Side-chain edits in a minibinder for an AraC family regulator

The starting design is a three-helix minibinder of 63 residues, set against a largely helical face of an AraC family transcriptional regulator from Sphingomonadales.

Starting design: MTEEEKIELLKTLKEVLELADQPMTEEVIEKAKKKIKKLDFIFTSEGWKEIMKVRIKYFLENN

Target: MPVTPSANPRIIEALYAEALALADRARDAFEALRRQPANDAAPPAGGSLDANEDLAHVQASCEALRTTTRIMHCLAWLLNHRAWFAGELTELQLRRHGRLIAHFPASDPACIIHLTLAAQAVVHESERLYQRITRLEQAWQRQGVANAAPHDPLTNPLPMALIHLRERLGLALAEAG

Predicted starting complex, target first:
Amino acid sequence: MPVTPSANPRIIEALYAEALALADRARDAFEALRRQPANDAAPPAGGSLDANEDLAHVQASCEALRTTTRIMHCLAWLLNHRAWFAGELTELQLRRHGRLIAHFPASDPACIIHLTLAAQAVVHESERLYQRITRLEQAWQRQGVANAAPHDPLTNPLPMALIHLRERLGLALAEAG
Amino acid sequence: MTEEEKIELLKTLKEVLELADQPMTEEVIEKAKKKIKKLDFIFTSEGWKEIMKVRIKYFLENN
Repeated sequence: MPVTPSANPRIIEALYAEALALADRARDAFEALRRQPANDAAPPAGGSLDANEDLAHVQASCEALRTTTRIMHCLAWLLNHRAWFAGELTELQLRRHGRLIAHFPASDPACIIHLTLAAQAVVHESERLYQRITRLEQAWQRQGVANAAPHDPLTNPLPMALIHLRERLGLALAEAG
Repeated sequence: MTEEEKIELLKTLKEVLELADQPMTEEVIEKAKKKIKKLDFIFTSEGWKEIMKVRIKYFLENN
């Protein structure tokens, strides 16, 4: 299979392992945010007014949700590329639907300051992972994979490839927990 | 939790992320706070996994 150097299956597997480990760390770090009564975690440094507490909580929660969503997009991209290397997706399917979401919002420093240090590390690692995948995808596109003739499904049409990918999604999410 | 309830959580999640991209005026903060309360499940270990599964599934099904 002619592939770009940036789409090497070993690189994809390494990033996938990284993303799963990051997803598990994110779960632990952000679950603590839900259980945060006023004095059990790094409380907001701000004033004592209800409005300031609401702002800090909203900002921390928004960043947790943003980071969770960023990791999910990275995992979806990695799972699609793993499926493509396994022969479970055609190149047309990958080109059409395996693109990384463009311009996903960067983390907001005003939101990050309300998170624990462990959660802040997760946020920054998720941004680095997203940037690495973006660069990999861009390099892959520049090396002309989009100019290759469409790959016909070898044994199964589109529905079987999707069924297999859903099974692998179930395993991946179980491994993350 | 039903599939319909999980889809509704995903819609609420999208709405919060849209609010998070706006300046944090008092109006935006109040809207976000109400929606975030609906997402409390997502911060549990099981909720986090369930939302990730449904979001990845939805992405694949909209090929």

Binder helices 1 and 2 gather around target Val58 and Leu65, while helix 3 runs from target Arg27 past Met72 toward His97. All structures and changes in binding described here are computed predictions, not measurements. Each trial edits the incumbent, the best binder so far, and is compared with it.

1. K33I and I42P alter helix 2, where Lys33 forms a salt bridge with target Asp54 and Ile42 touches target Leu65. The modelled interaction gets much weaker. No reliable placement emerges. The lost charge pair or a proline-distorted helix could be responsible.

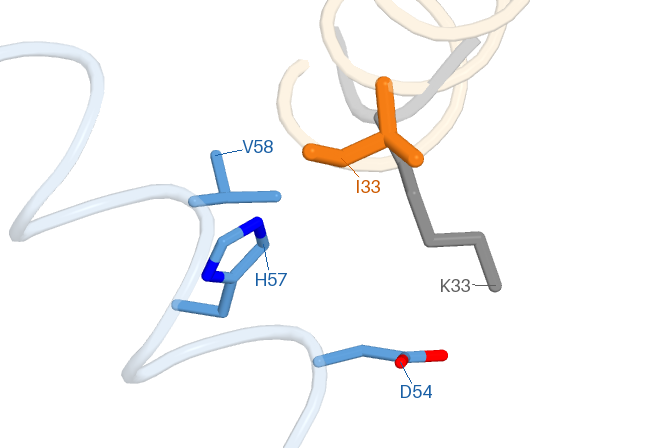
K33I overlaid on the earlier pose near target Asp54, His57 and Val58, with the old side chain gray, the new one orange and target residues blue. Each close-up shows one of several predicted models, with close polar atoms joined by dashes; the text counts only contacts that most of the models share.

2. R55H replaces a helix 3 arginine resting on target Met72. The predicted strength hardly moves, and the edit is set aside. His55 keeps that contact and hydrogen-bonds to target His73, apparently an even exchange.

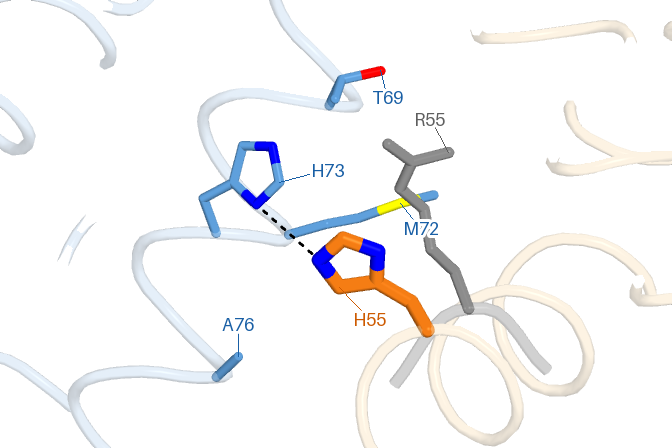
R55H beside target Thr69, Met72, His73 and Ala76.

3. I56E puts a charge in helix 3, where isoleucine touches target Met72 and Leu169. The modelled interaction stays about level, so the incumbent remains. Glu56 hydrogen-bonds to target His97 instead, which may offset the lost nonpolar contact.

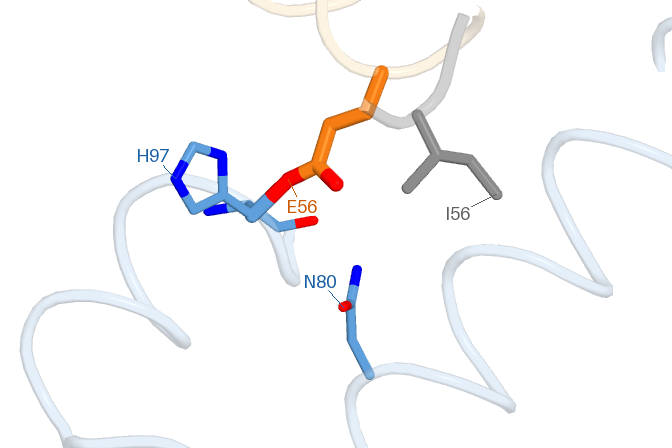
I56E near target Asn80 and His97, with the old binder overlaid on the new pose.

4. A32V and F43E change helix 2. Ala32 grazes target Val58, while Phe43 lies among target Phe30, Arg34, Ala64 and Leu65. A weaker modelled interaction results. Val32 now rests against Val58, but Glu43 retains only Arg34. A carboxylate probably suits this mostly nonpolar patch poorly, though neither edit is tested alone.

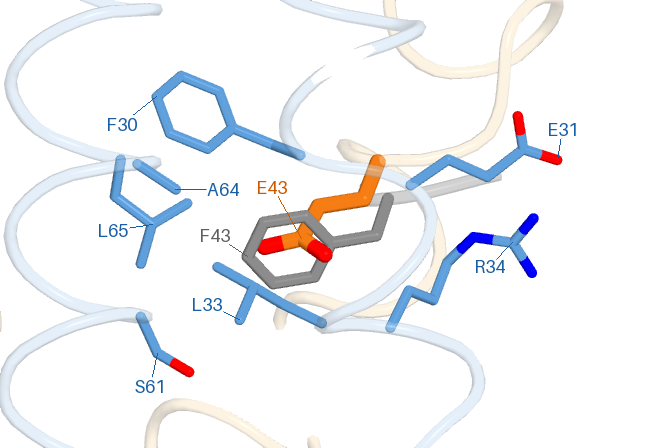
F43E among target Phe30, Arg34, Ala64 and Leu65.

5. R55H and F59I combine in helix 3, where Arg55 touches target Met72 and Phe59 touches target Ala76 and His97. The modelled interaction becomes much stronger, and both edits are carried forward. His55 meets target Thr69 and Met72, and Ile59 meets target Met72, His73 and Ala76. Binder Ile56 and Leu60 also reach Ala76, suggesting a better seated helix. Since R55H alone changed little, F59I probably drives the gain, perhaps with help from the histidine.

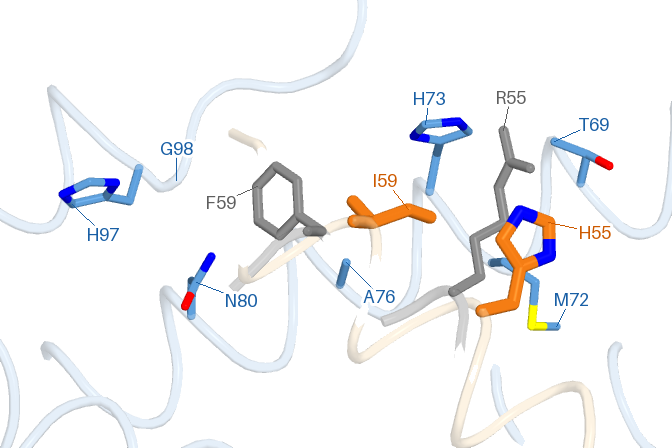
F59I and R55H with target Thr69, Met72, His73, Ala76 and His97.

6. A20W enlarges a helix 1 alanine facing target Cys62, and L60D replaces a helix 3 leucine touching target Ala76 and Leu169. Predicted binding falls sharply. The complex has no dependable arrangement, so crowding by tryptophan and burial of aspartate both remain conjectures.

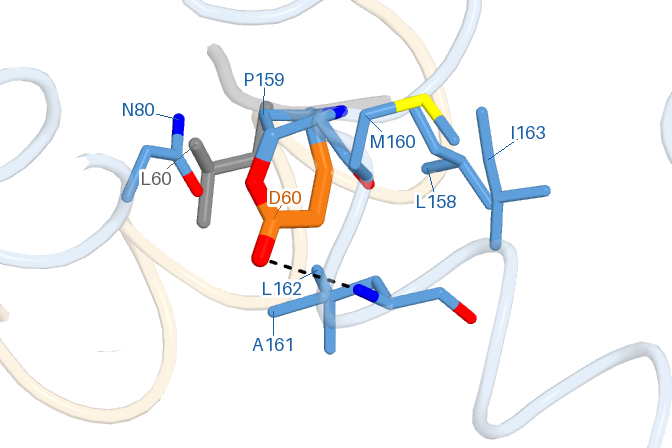
L60D near target Asn80, Leu158, Leu162 and Ile163.

7. M52W and L60Y add aromatic rings to helix 3. Met52 contacts target Ala23 and Met72, and Leu60 contacts target Ala76 and Leu169. The pair greatly weakens the modelled interaction. Trp52 reaches further residues, including target Ile71 and Leu75, while Tyr60 turns to target His97. Binder His55 and Ile56 lose contacts, so the added bulk may unseat its neighbors.

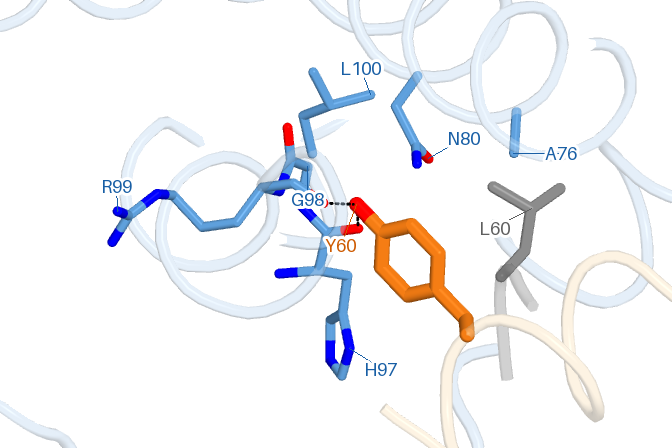
L60Y near target Ala76, Asn80 and His97, with the old binder overlaid on the new pose.

8. D40P replaces a helix 2 aspartate joined to target Arg34 by a salt bridge and a backbone hydrogen bond. The modelled interaction is far weaker. Pro40 only brushes Arg34, and distant contacts also disappear, suggesting that proline disturbs the helix as well as removing polar bonds.

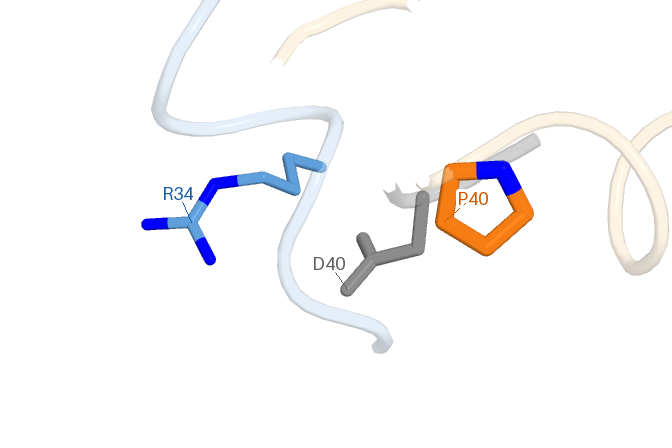
D40P beside target Arg34.

9. N63Y changes the binder's last residue, which hydrogen-bonds to the backbone of target His97 and Arg99. The modelled interaction weakens. Tyr63 lies against target Ile101 without those bonds, so the small amide seems a better match for exposed backbone.

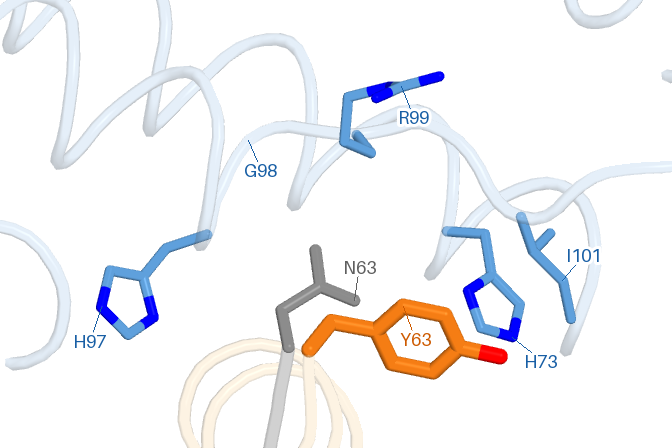
N63Y near target His97, Arg99 and Ile101.

10. H55F and I59Y replace helix 3 residues that together cover target Thr69, Met72, His73 and Ala76. Predicted binding is essentially unchanged, and neither edit is kept. Both rings touch His73, and Phe55 also holds Met72. This pair of aromatics is tolerated, so small size alone is unlikely to explain the benefit of Ile59.

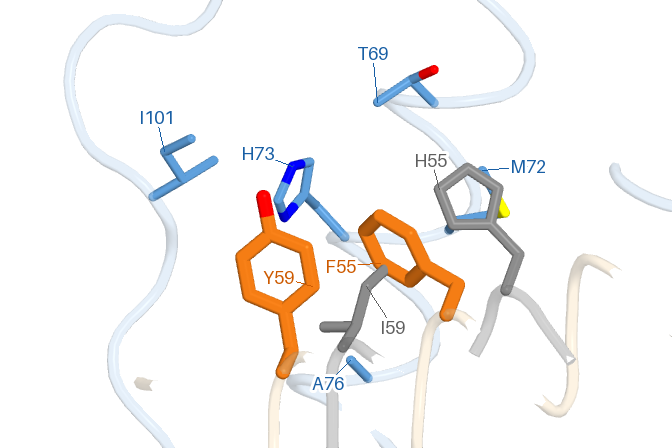
I59Y and H55F beside target Thr69, Met72, His73 and Ala76.

11. I56F enlarges a helix 3 residue now nestled among target Met72, Leu75, Ala76 and Leu173. The modelled interaction loses much of its strength. Phe56 keeps Ala76 but shifts toward target Leu79 and Leu169, and binder His55, Ile59 and Leu60 all lose contacts. Glutamate was tolerated here in the starting design, so the trouble is probably the ring's rigid bulk.

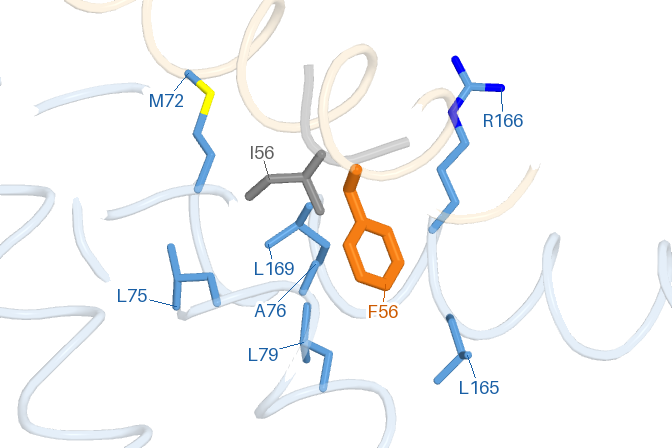
I56F among target Met72, Leu75, Ala76, Leu79 and Leu169.

12. T44W alters the loop after helix 2, where threonine leans on target Arg34. Modelled binding drops steeply. Trp44 still touches Arg34 and adds a backbone hydrogen bond, but binder Asp40 loses its salt bridge and binder Phe43 leaves target Phe30. The indole may displace these neighbors.

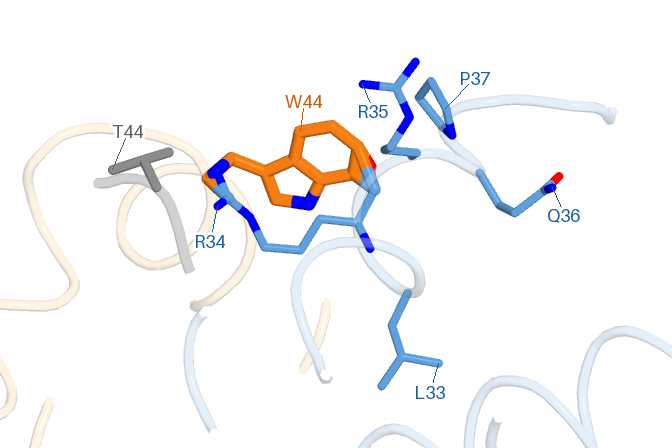
T44W near target Leu33, Arg34 and Arg35.

13. L13N changes a helix 1 leucine on target Leu65, and W48D changes a helix 3 tryptophan on target Ala26, Arg27 and Thr68. Together they make the modelled interaction much weaker. Asn13 still reaches Leu65, whereas Asp48 keeps only Arg27. Losing the broad ring is a plausible cause, but both edits remove nonpolar surface.

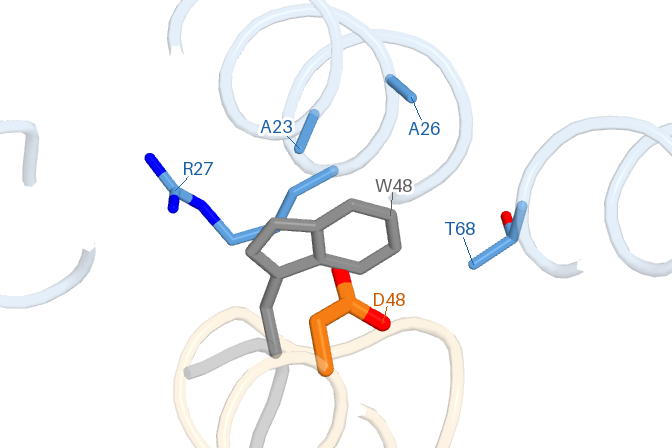
W48D with target Ala23, Ala26, Arg27 and Thr68.

14. F43W enlarges the helix 2 ring that touches target Phe30, Arg34 and Leu65. The modelled interaction gets stronger, and this variant becomes the incumbent. Trp43 keeps those partners, adds target Leu33 and Ala64, and makes a backbone hydrogen bond to target Arg27. The indole probably fills the patch more fully. Binder Asp40 loses its salt bridge here too, so that bridge appears dispensable.

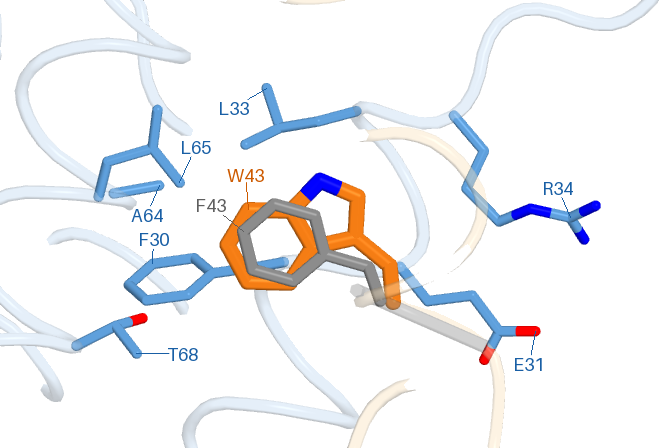
F43W among target Phe30, Leu33, Arg34, Ala64 and Leu65.

15. L17W replaces a helix 1 leucine on target Leu65 and Arg66. D40Y replaces the aspartate that touches target Arg34 and now hydrogen-bonds to the backbone of target Arg35. The result is a far weaker modelled interaction. Trp17 keeps the same partners, while Tyr40 bonds to target His57 instead. Binder Trp43 and Trp48 each lose a contact, hinting at crowding from either edit.

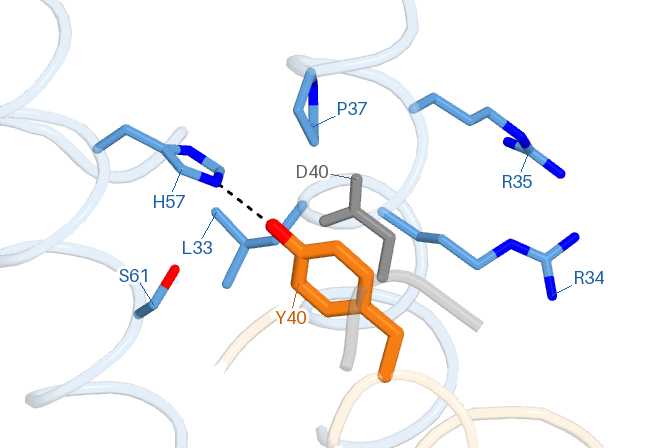
D40Y near target Leu33, Arg34, Arg35 and His57.

16. W48E exchanges the tryptophan spanning target Ala23, Ala26, Arg27 and Thr68 for glutamate. The modelled interaction weakens severely. The binder can no longer be placed with confidence. This single edit suggests that an acid cannot stand in for the ring, even beside an arginine.

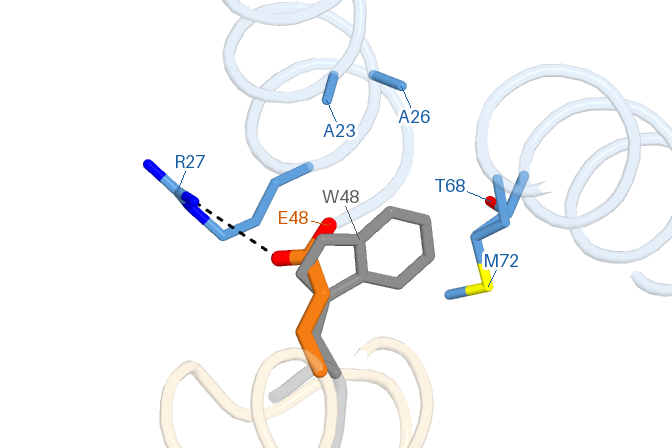
W48E with target Ala23, Ala26, Arg27 and Thr68.

17. E30G removes a helix 2 glutamate close to the similarly charged target Asp54. Little changes in predicted binding, and the incumbent stays. Gly30 has no consistent partner. Either the repulsion is minor, or glycine's poor helix propensity cancels the relief.

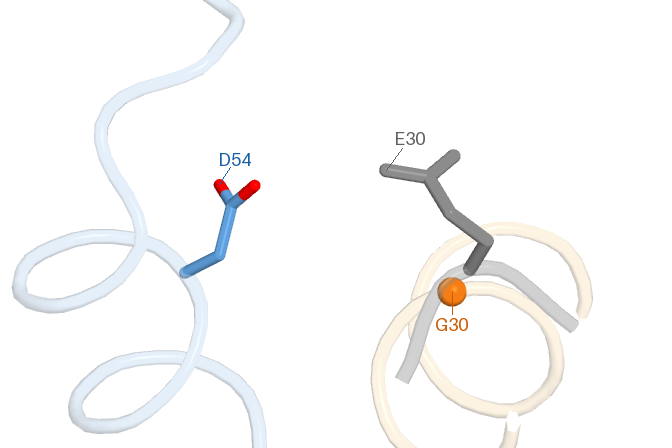
E30G near target Asp54.

18. S45Q lengthens a helix 3 serine that just skims target Arg27. The modelled interaction holds steady, and serine is retained. Gln45 lies more fully against Arg27, but ordering a flexible side chain may cost as much as the contact provides.

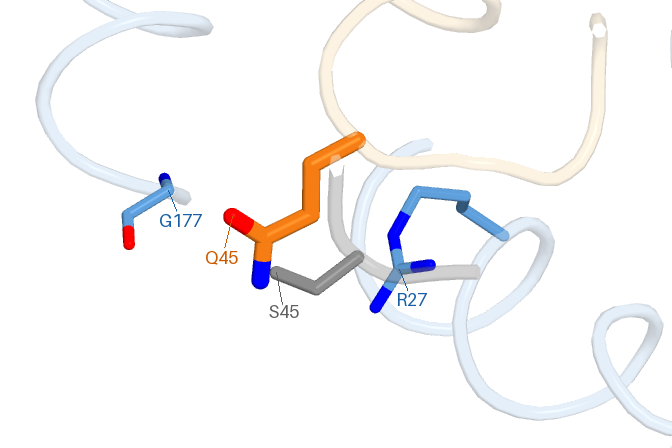
S45Q near target Arg27 and Gly177.

19. W48I and N63S shrink the ring on target Ala23, Ala26, Arg27 and Thr68 and the amide bonded to target His97 and Arg99. A much weaker modelled interaction follows. The binder shifts, with Ile48 touching only Arg27 and Ser63 touching His97 without hydrogen bonds. Either loss could contribute, since both positions are sensitive to single edits.

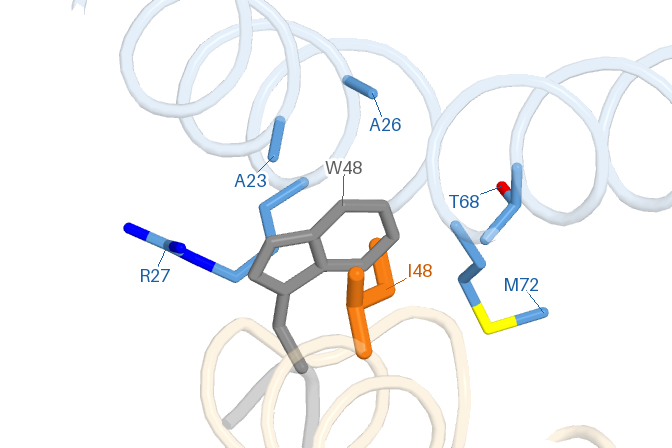
W48I with target Ala23, Ala26, Arg27 and Thr68.

The best design overall carries F43W, R55H and F59I. Its interface is confidently predicted, and its modelled interaction is much stronger than that of the start.

Final design: MTEEEKIELLKTLKEVLELADQPMTEEVIEKAKKKIKKLDFIWTSEGWKEIMKVHIKYILENN

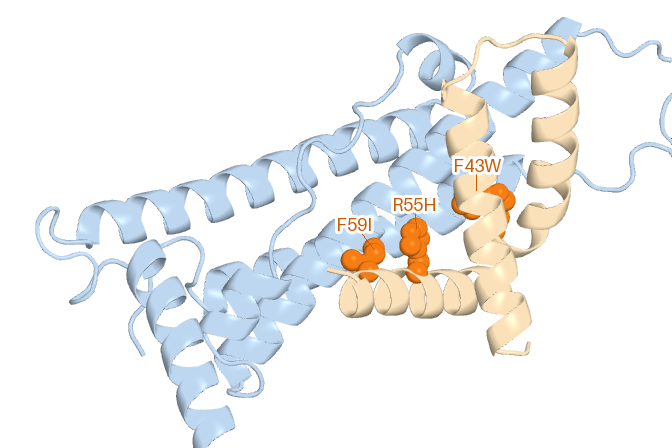
The final complex, with the target pale blue, the binder pale orange and the side chains changed by F43W, R55H and F59I as orange spheres.

The predictions favor two large aromatic anchors on the binder: Trp43 between target Phe30 and Leu65, and Trp48 across target Ala23, Ala26, Arg27 and Thr68. Along the target helix bearing Met72 and Ala76, they favor medium nonpolar side chains, namely binder Met52, Ile56, Ile59 and Leu60, with some latitude at position 55. Aliphatic residues in binder helices 1 and 2 cover target Val58 and Leu65. At the edges, small polar residues are preferred, with binder Asp40 and Thr44 beside target Arg34, and binder Asn63 bonding to the backbone of target His97 and Arg99.

The predictions argue against shrinking binder Trp48, placing proline in helix 2, or adding bulky rings at binder positions 44, 56 and 63. Paired edits also cast doubt on acids at 43 and 60 and on extra bulk at 17, 20, 40, 52 and 60. A larger side chain seems to help only where the surrounding packing can largely stay in place.